Minibinder variants against TnpV

The target was the transposon-encoded protein TnpV from Bacillota, possibly a single domain of it.

Target sequence: MDMPKHITDEKTGISYTLQGDYYLPNLVLLEQEHYELGRFARLKYRYLQNCHKALLASMRVDCSLNRYLHEVDEECEEVFSRLVKELSEKEGVTEKLKVNNQMEWVRRMNSIRNRVEEIILKEYVYV

Starting binder: SMMARIKRLIEQLPEEQRPKYREKAEAIERAIENGASEEEQRSLLEALLDMVEFALREAARKARGLDSLVRRVLNGDFDAAASQ

Predicted complex (target, then binder):
Amino acid sequence: MDMPKHITDEKTGISYTLQGDYYLPNLVLLEQEHYELGRFARLKYRYLQNCHKALLASMRVDCSLNRYLHEVDEECEEVFSRLVKELSEKEGVTEKLKVNNQMEWVRRMNSIRNRVEEIILKEYVYV
Amino acid sequence: SMMARIKRLIEQLPEEQRPKYREKAEAIERAIENGASEEEQRSLLEALLDMVEFALREAARKARGLDSLVRRVLNGDFDAAASQ
């Protein structure tokens, strides 16, 4: 009776590879899904590596690290976009200013972005 | 003591998380009873404290939500007149 090299359990989607006389699950792929980490996620990861090594190790063991970093980055980017939009409107950094004085618009927008980023790092990343 | 502080903090966590950290605290107590060195005791306690404090901060952050920070920044809650 011929034994196929690869089989898939249709109910779970888990694939198995024949190793000698045994089918072994390809479970190593469960931890190989690498999401491209955003800027805040990379900074959070470095912070945990430097300052919270035991916590980082715990998150690796329970397989929650990548999901957590992705969630942090999504939240940070959402807050960043909202704050930049709201502060630019409140401080008069508008399309009208951009048309009338492009260099001043750039200067003020960069100032807003830098302030917002600093707030986010202090409130979400370096904690 | 540090263990007493850790146990108080564990009871502030969401109820569903408490058993996990209680088990970790009990494991440290057993290690101490079995003669763990002072260095090992400190290392274990500091690691557990860090994990529990992190879990508390995450719970608080989720309870506040994203809108809380946006309102504080837009309203200037961090201005120099604040005494907190």

All structures were computer models, and the effects on binding were predicted from their interfaces rather than measured.

G65L changed a binder loop glycine that only grazed target Tyr124. The variant was a much poorer predicted binder than the parent, here the starting design, and was dropped. It could not be placed reliably on the target. Glycine allows backbone angles that leucine disfavors, so the turn between the binder's third and fourth helices may have needed it.

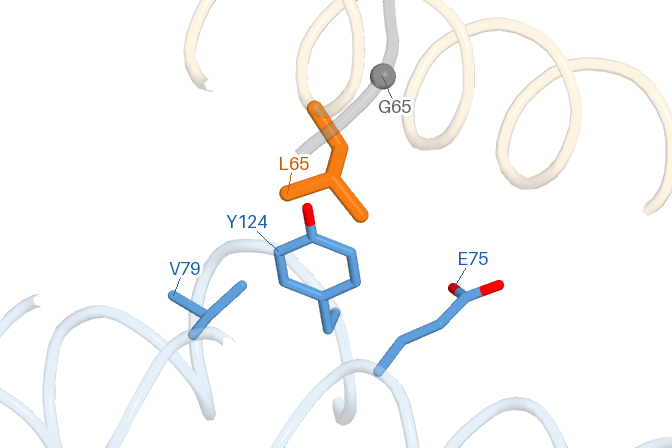
G65L laid onto the parent's pose near target Glu75, Val79 and Tyr124, with the old side chain gray, the new one orange and target residues blue. In every panel, a dashed line is a polar contact in that particular model; the description keeps to bonds found in a majority of the models.

F54L/E58Y/V70Y altered binder Phe54, which lay against target Leu55 and Tyr68; Glu58, which hydrogen-bonded to that tyrosine; and Val70, which touched target Arg82 and Leu83. A much poorer predicted binder resulted. No dependable complex emerged, perhaps because the tyrosines were too bulky.

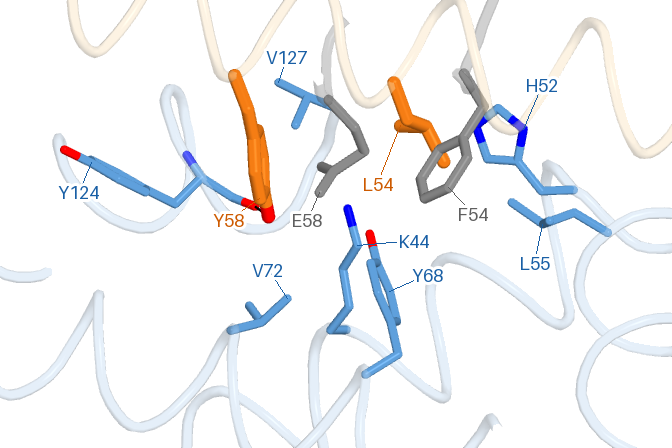
F54L and E58Y, with target His52, Leu55 and Tyr68.

In D50N/F54H/L74R, binder Asp50 had hydrogen-bonded to target His52, Phe54 had touched target Leu55 and Tyr68, and Leu74 had rested against target Glu86 and Leu87. This was a poorer predicted binder. His54 added a hydrogen bond to target Tyr68 and Arg74 formed a salt bridge with target Glu86, but the contacts with target His52 and Leu87 disappeared. The new polar pairings apparently did not repay those losses.

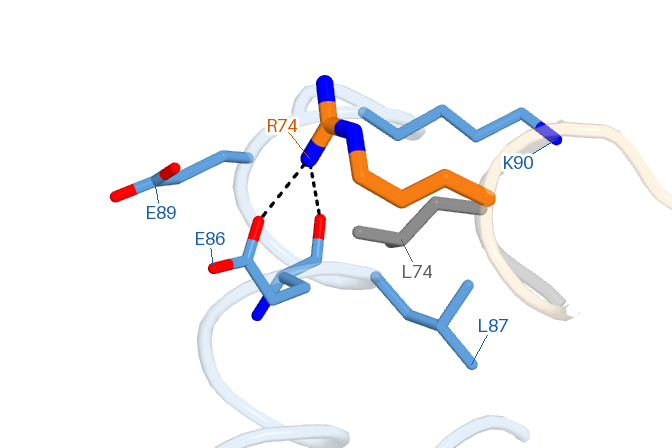
L74R, with target Glu86, Leu87 and Lys90.

E23R/I28A changed second-helix binder residues that had no lasting contact with the target. The variant was neither a better nor a poorer predicted binder, and the parent stayed. The replacements also lay outside the interface, which probably explained the tolerance.

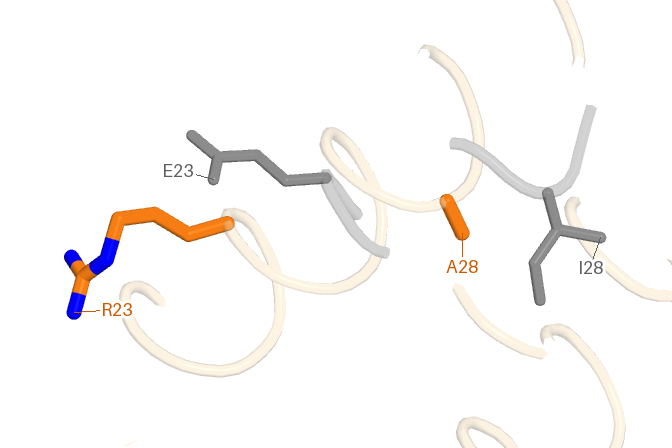
E23R and I28A, with no target residue close enough to draw.

M51F/E58L/R61K replaced binder Met51, nestled against target Ala54, Leu55 and Ser58; Glu58, bonded to target Tyr68; and Arg61, which paired with target Glu75 and leaned on Tyr124. It was a much poorer predicted binder, with no trustworthy placement. A rigid ring at 51, a lost hydrogen bond at 58 or lysine's shorter reach could each have contributed.

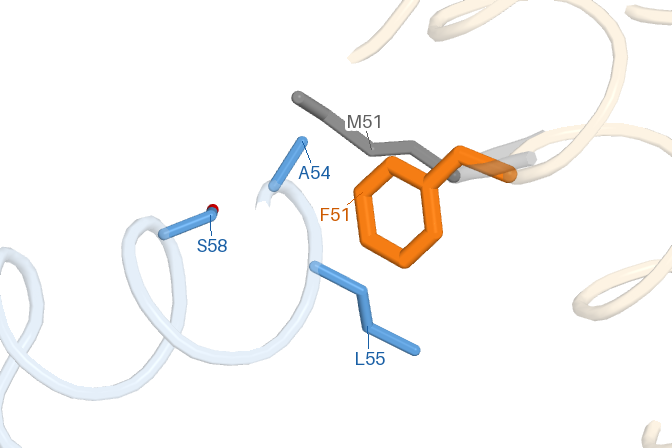
M51F laid onto the parent's pose, with target Ala54, Leu55 and Ser58.

L69M changed a binder leucine touching target Ile119, Glu123 and Tyr124. The result was a comparable predicted binder and was not kept. Methionine lost the Ile119 contact but held the others, suggesting that a flexible hydrophobic chain was an adequate substitute.

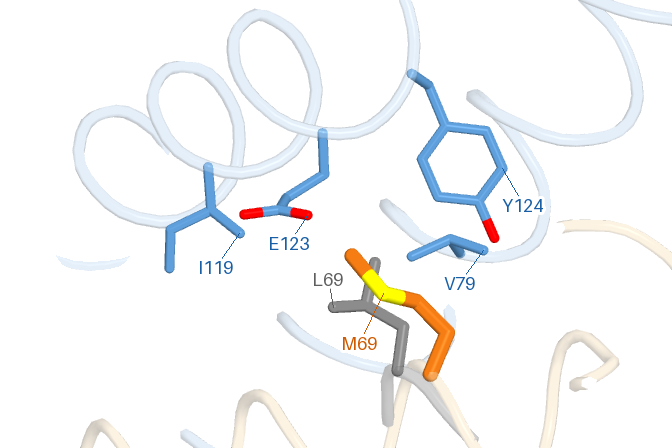
L69M, with target Val79, Ile119, Glu123 and Tyr124.

R61H/D67E/L74F involved binder Arg61 and Asp67, salt-bridged to target Glu75 and Arg82 respectively, and Leu74, beside target Glu86 and Leu87. Together they made a poorer predicted binder. Glu67 preserved its bridge and Phe74 also pressed against target Lys90, but His61 touched only target Tyr124. Losing the Glu75 bridge was a plausible cause, since histidine is shorter and usually uncharged.

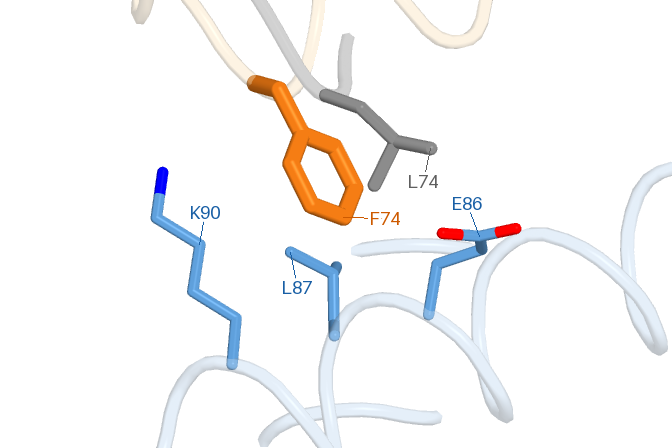
L74F, with target Glu86, Leu87 and Lys90.

D50H replaced only the binder aspartate that sat against target His52 and hydrogen-bonded to it. The variant was a poorer predicted binder, and its position on the target became uncertain. A compact carboxylate probably suited the target histidine better than another ring did.

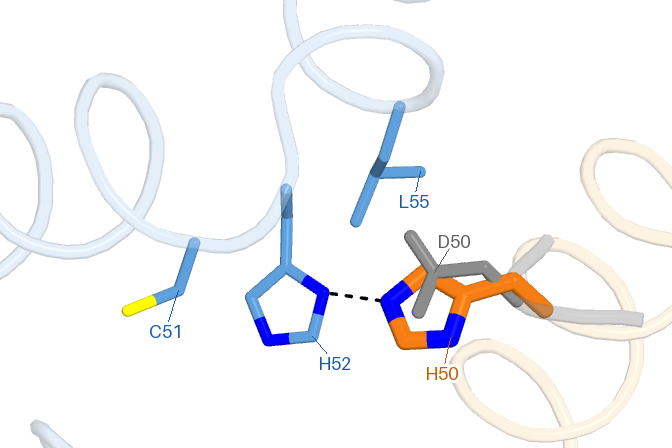
D50H, with target Cys51, His52 and Leu55.

L69F returned to the binder leucine contacting target Ile119, Glu123 and Tyr124. This gave a better predicted binder, which became the parent. Phe69 traded target Ile119 for Val79, while binder Val70 also reached target Val79 and Leu74 reached target Leu83. The broad ring likely filled this largely hydrophobic patch more fully than leucine or methionine.

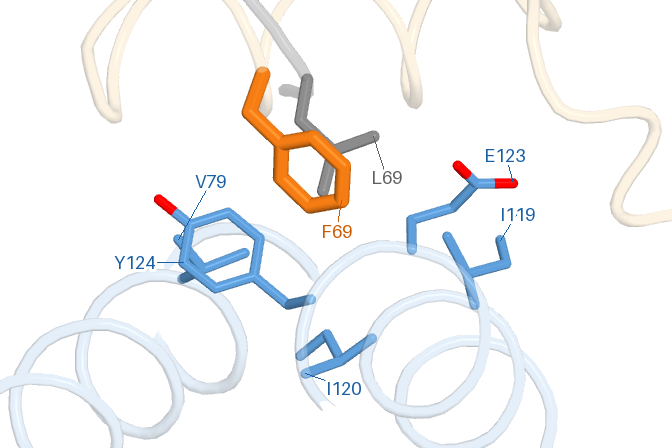
L69F, with target Val79, Ile119, Glu123 and Tyr124.

M51Q/E58D/D67R changed binder Met51, against target Ala54, Leu55 and Ser58; Glu58, bonded to target Tyr68; and Asp67, paired with target Arg82. The combination was a poorer predicted binder. Gln51 lost target Ala54, Asp58 only brushed Tyr68, and Arg67 found no partner. Reversing the charge opposite Arg82 may have hurt, though no edit was isolated.

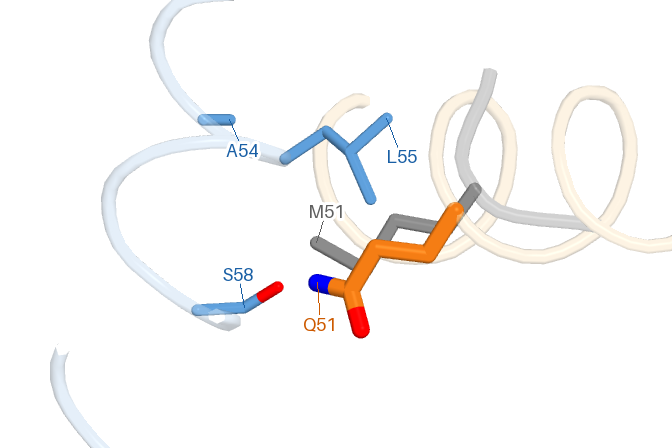
M51Q, with target Ala54, Leu55 and Ser58.

In V70E/A80M/Q84Y, binder Val70 had touched target Val79, Arg82 and Leu83, Ala80 had touched target Ile119, and Gln84 had been free. The outcome was a much poorer predicted binder. Glu70 bridged to target Arg82 but lay near the like-charged Glu86, and neither Met80 nor Tyr84 engaged the target. Repulsion and a charge among hydrophobic side chains may have outweighed the new bridge.

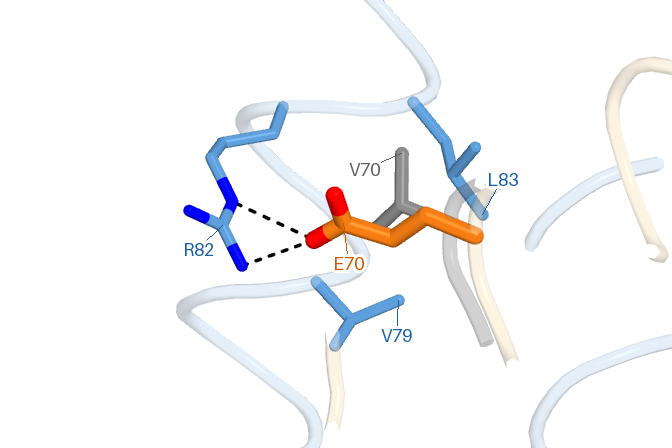
V70E, with target Val79, Arg82 and Leu83.

E58D/L66V/F78I trimmed binder Glu58, bonded to target Tyr68; Leu66, against target Glu75, Glu78, Val79 and Tyr124; and Phe78, against target Ile119 and Glu123. This variant was a better predicted binder, and all its edits were carried forward. Asp58 touched Tyr68 without the hydrogen bond, Val66 lost Tyr124, and Ile78 kept only Glu123. Binder Phe69 gained target Ile119, so smaller neighbors may have let the ring settle, but the mostly reduced contacts did not clearly explain the gain.

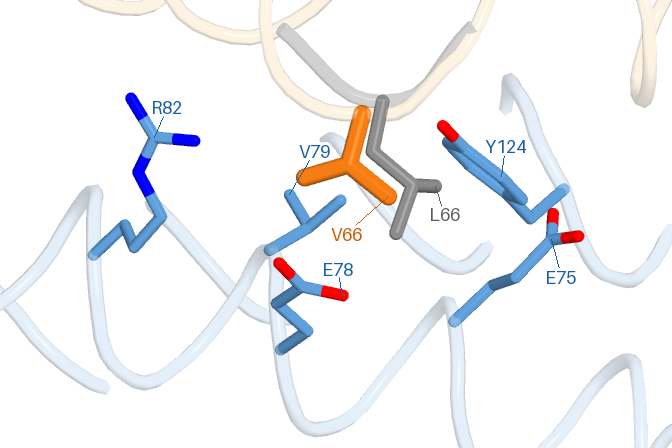
L66V, with target Glu75, Glu78, Val79 and Tyr124.

R61E/V73R swapped binder Arg61, the partner of target Glu75, and Val73, which lay against target Leu83 and Ile119. It was a much poorer predicted binder and adopted no reliable pose. Acid facing acid, or a long charged chain in a hydrophobic spot, could each have been responsible.

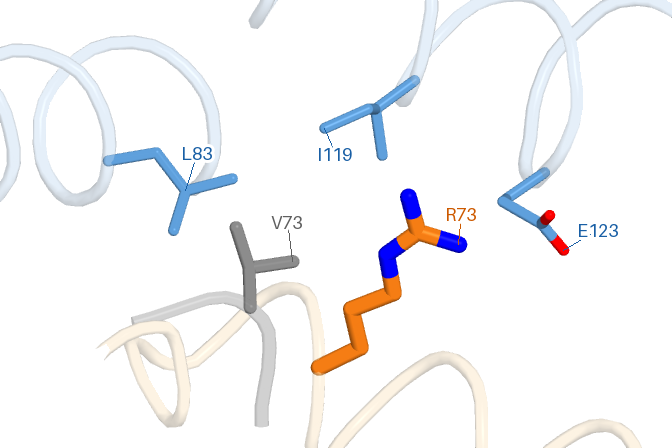
V73R, with target Leu83, Ile119 and Glu123.

R61F/F69V/L74F replaced binder Arg61, at target Glu75 and Tyr124; Phe69, at target Val79, Ile119, Glu123 and Tyr124; and Leu74, at target Leu83, Glu86 and Leu87. Again the result was a much poorer predicted binder. The complex was too uncertain to inspect, but removing both the salt bridge and the ring at 69 offered a likely reason.

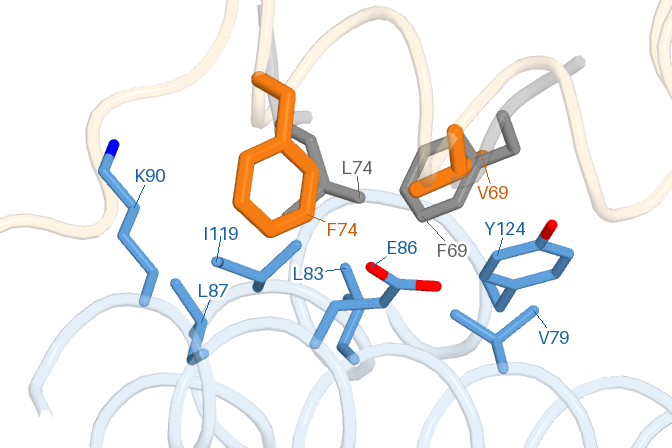
L74F and F69V, with target Val79, Leu83, Leu87, Ile119 and Tyr124.

F54V/A55L changed binder Phe54, against target Leu55 and Tyr68, and its neighbor Ala55, which had no stable contact. The pair produced a better predicted binder and the next parent. Val54 touched target His52 and Leu55, and the binder's new Leu55 met the target's Leu55. Binder Asp58 now hydrogen-bonded to target Tyr68, and binder Lys20 to target Ser58. Spreading hydrophobic bulk across both positions may have let the helix sit more snugly.

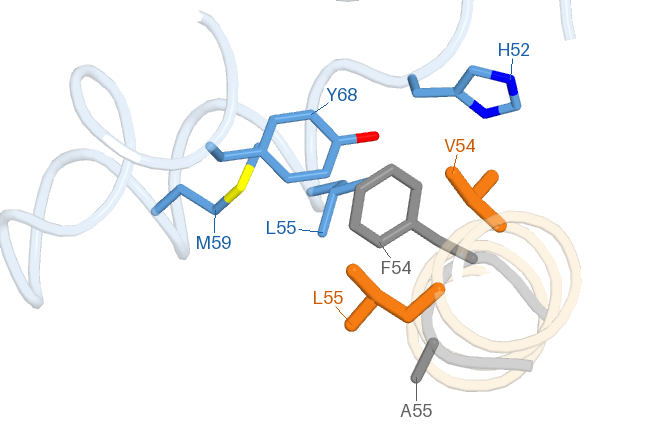
F54V and A55L, with target His52, Leu55, Met59 and Tyr68.

M3L/D77E altered a first-helix residue and a loop residue of the binder, neither engaged with the target. This was an essentially equivalent predicted binder, so the parent was retained. Both conservative replacements stayed clear of the interface.

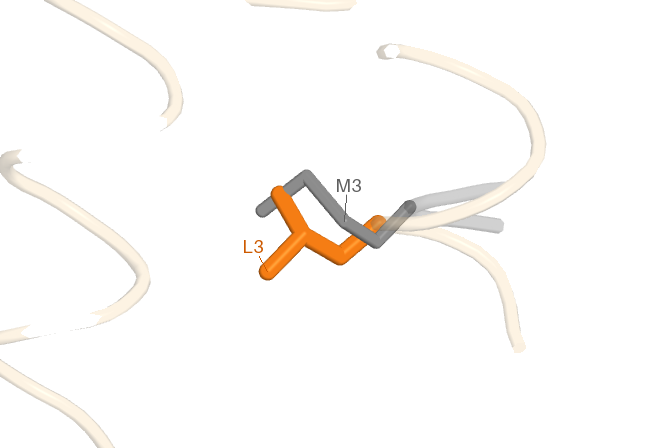
M3L, with no target residue close enough to draw.

R61Y/A80E replaced binder Arg61, at target Glu75 and Tyr124, and Ala80, at target Ile119. The variant was a much poorer predicted binder. Tyr61 hydrogen-bonded to target Glu123 instead, while Glu80 merely skimmed target Ile119 and Lys122. The new bonds seemingly could not replace the salt bridge and the small hydrophobic contact.

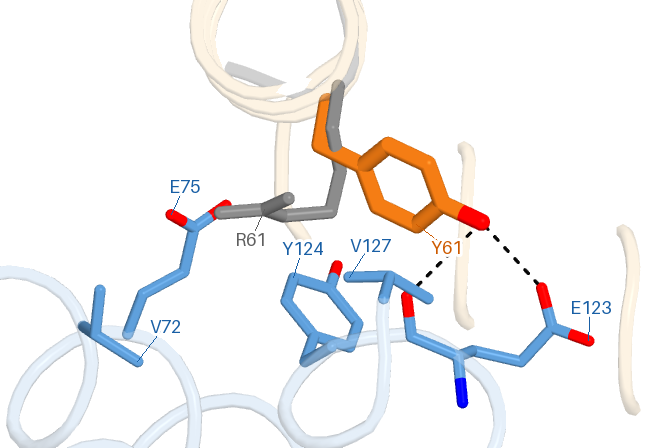
R61Y, with target Glu75, Glu123 and Tyr124.

Y21W/V54A/L55F changed binder Tyr21, which grazed target Leu55 and Ser58; Val54, against target His52 and Leu55; and Leu55, against target Leu55. A much poorer predicted binder came of it. Neither new ring engaged the target, Ala54 lost target His52, and binder Lys20 lost its bond to target Ser58. This patch seemed to prefer medium-sized aliphatic side chains.

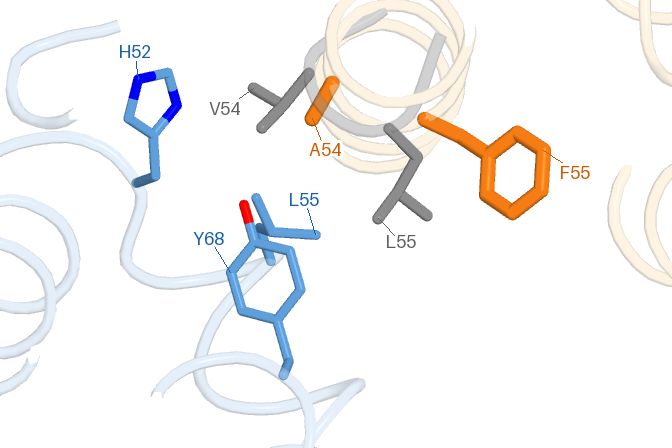
V54A and L55F, with target His52, Leu55 and Tyr68.

The best design carried F54V/A55L/E58D/L66V/L69F/F78I. It was a much better predicted binder than the start, and its interface was modelled with confidence.

Final binder: SMMARIKRLIEQLPEEQRPKYREKAEAIERAIENGASEEEQRSLLEALLDMVEVLLRDAARKARGVDSFVRRVLNGDIDAAASQ

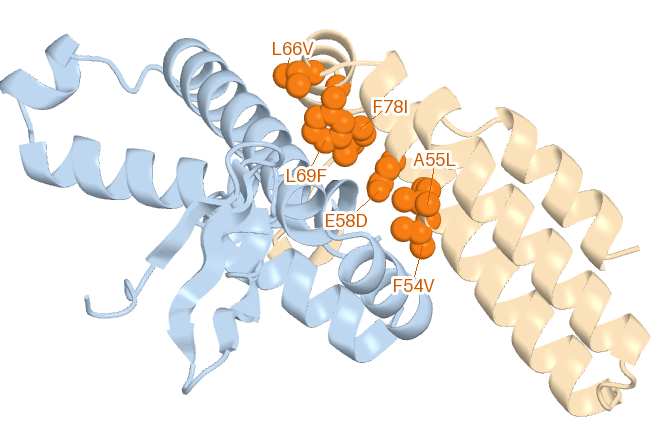
The final complex, with the target pale blue, the binder pale orange and the changed side chains as orange spheres.

The predictions favored a binder covering two largely hydrophobic target patches. Around target Leu55, the third helix did best with Met51 and branched aliphatic residues at 54 and 55. Across target Val79, Leu83, Leu87, Ile119 and Tyr124, the fourth helix did best with an aromatic ring at 69, valines at 66, 70 and 73, and leucine at 74, joined by Ile78 and Ala80 in the tail.

Around these patches, the favored design paired binder Asp50 with target His52 and binder Asp58 with target Tyr68. Its salt bridges joined binder Lys20, Arg61, Lys62 and Asp67 to target Asp62, Glu75, Glu71 and Arg82, respectively. Every variant lacking Arg61 was a poorer predicted binder, though each carried other edits too.

The predictions argued most directly against leucine in place of binder Gly65 and histidine in place of Asp50. On the weaker evidence of combined edits, they also disfavored reversing paired charges and putting charged residues at binder positions 70, 73, 74 or 80, even where a new salt bridge formed.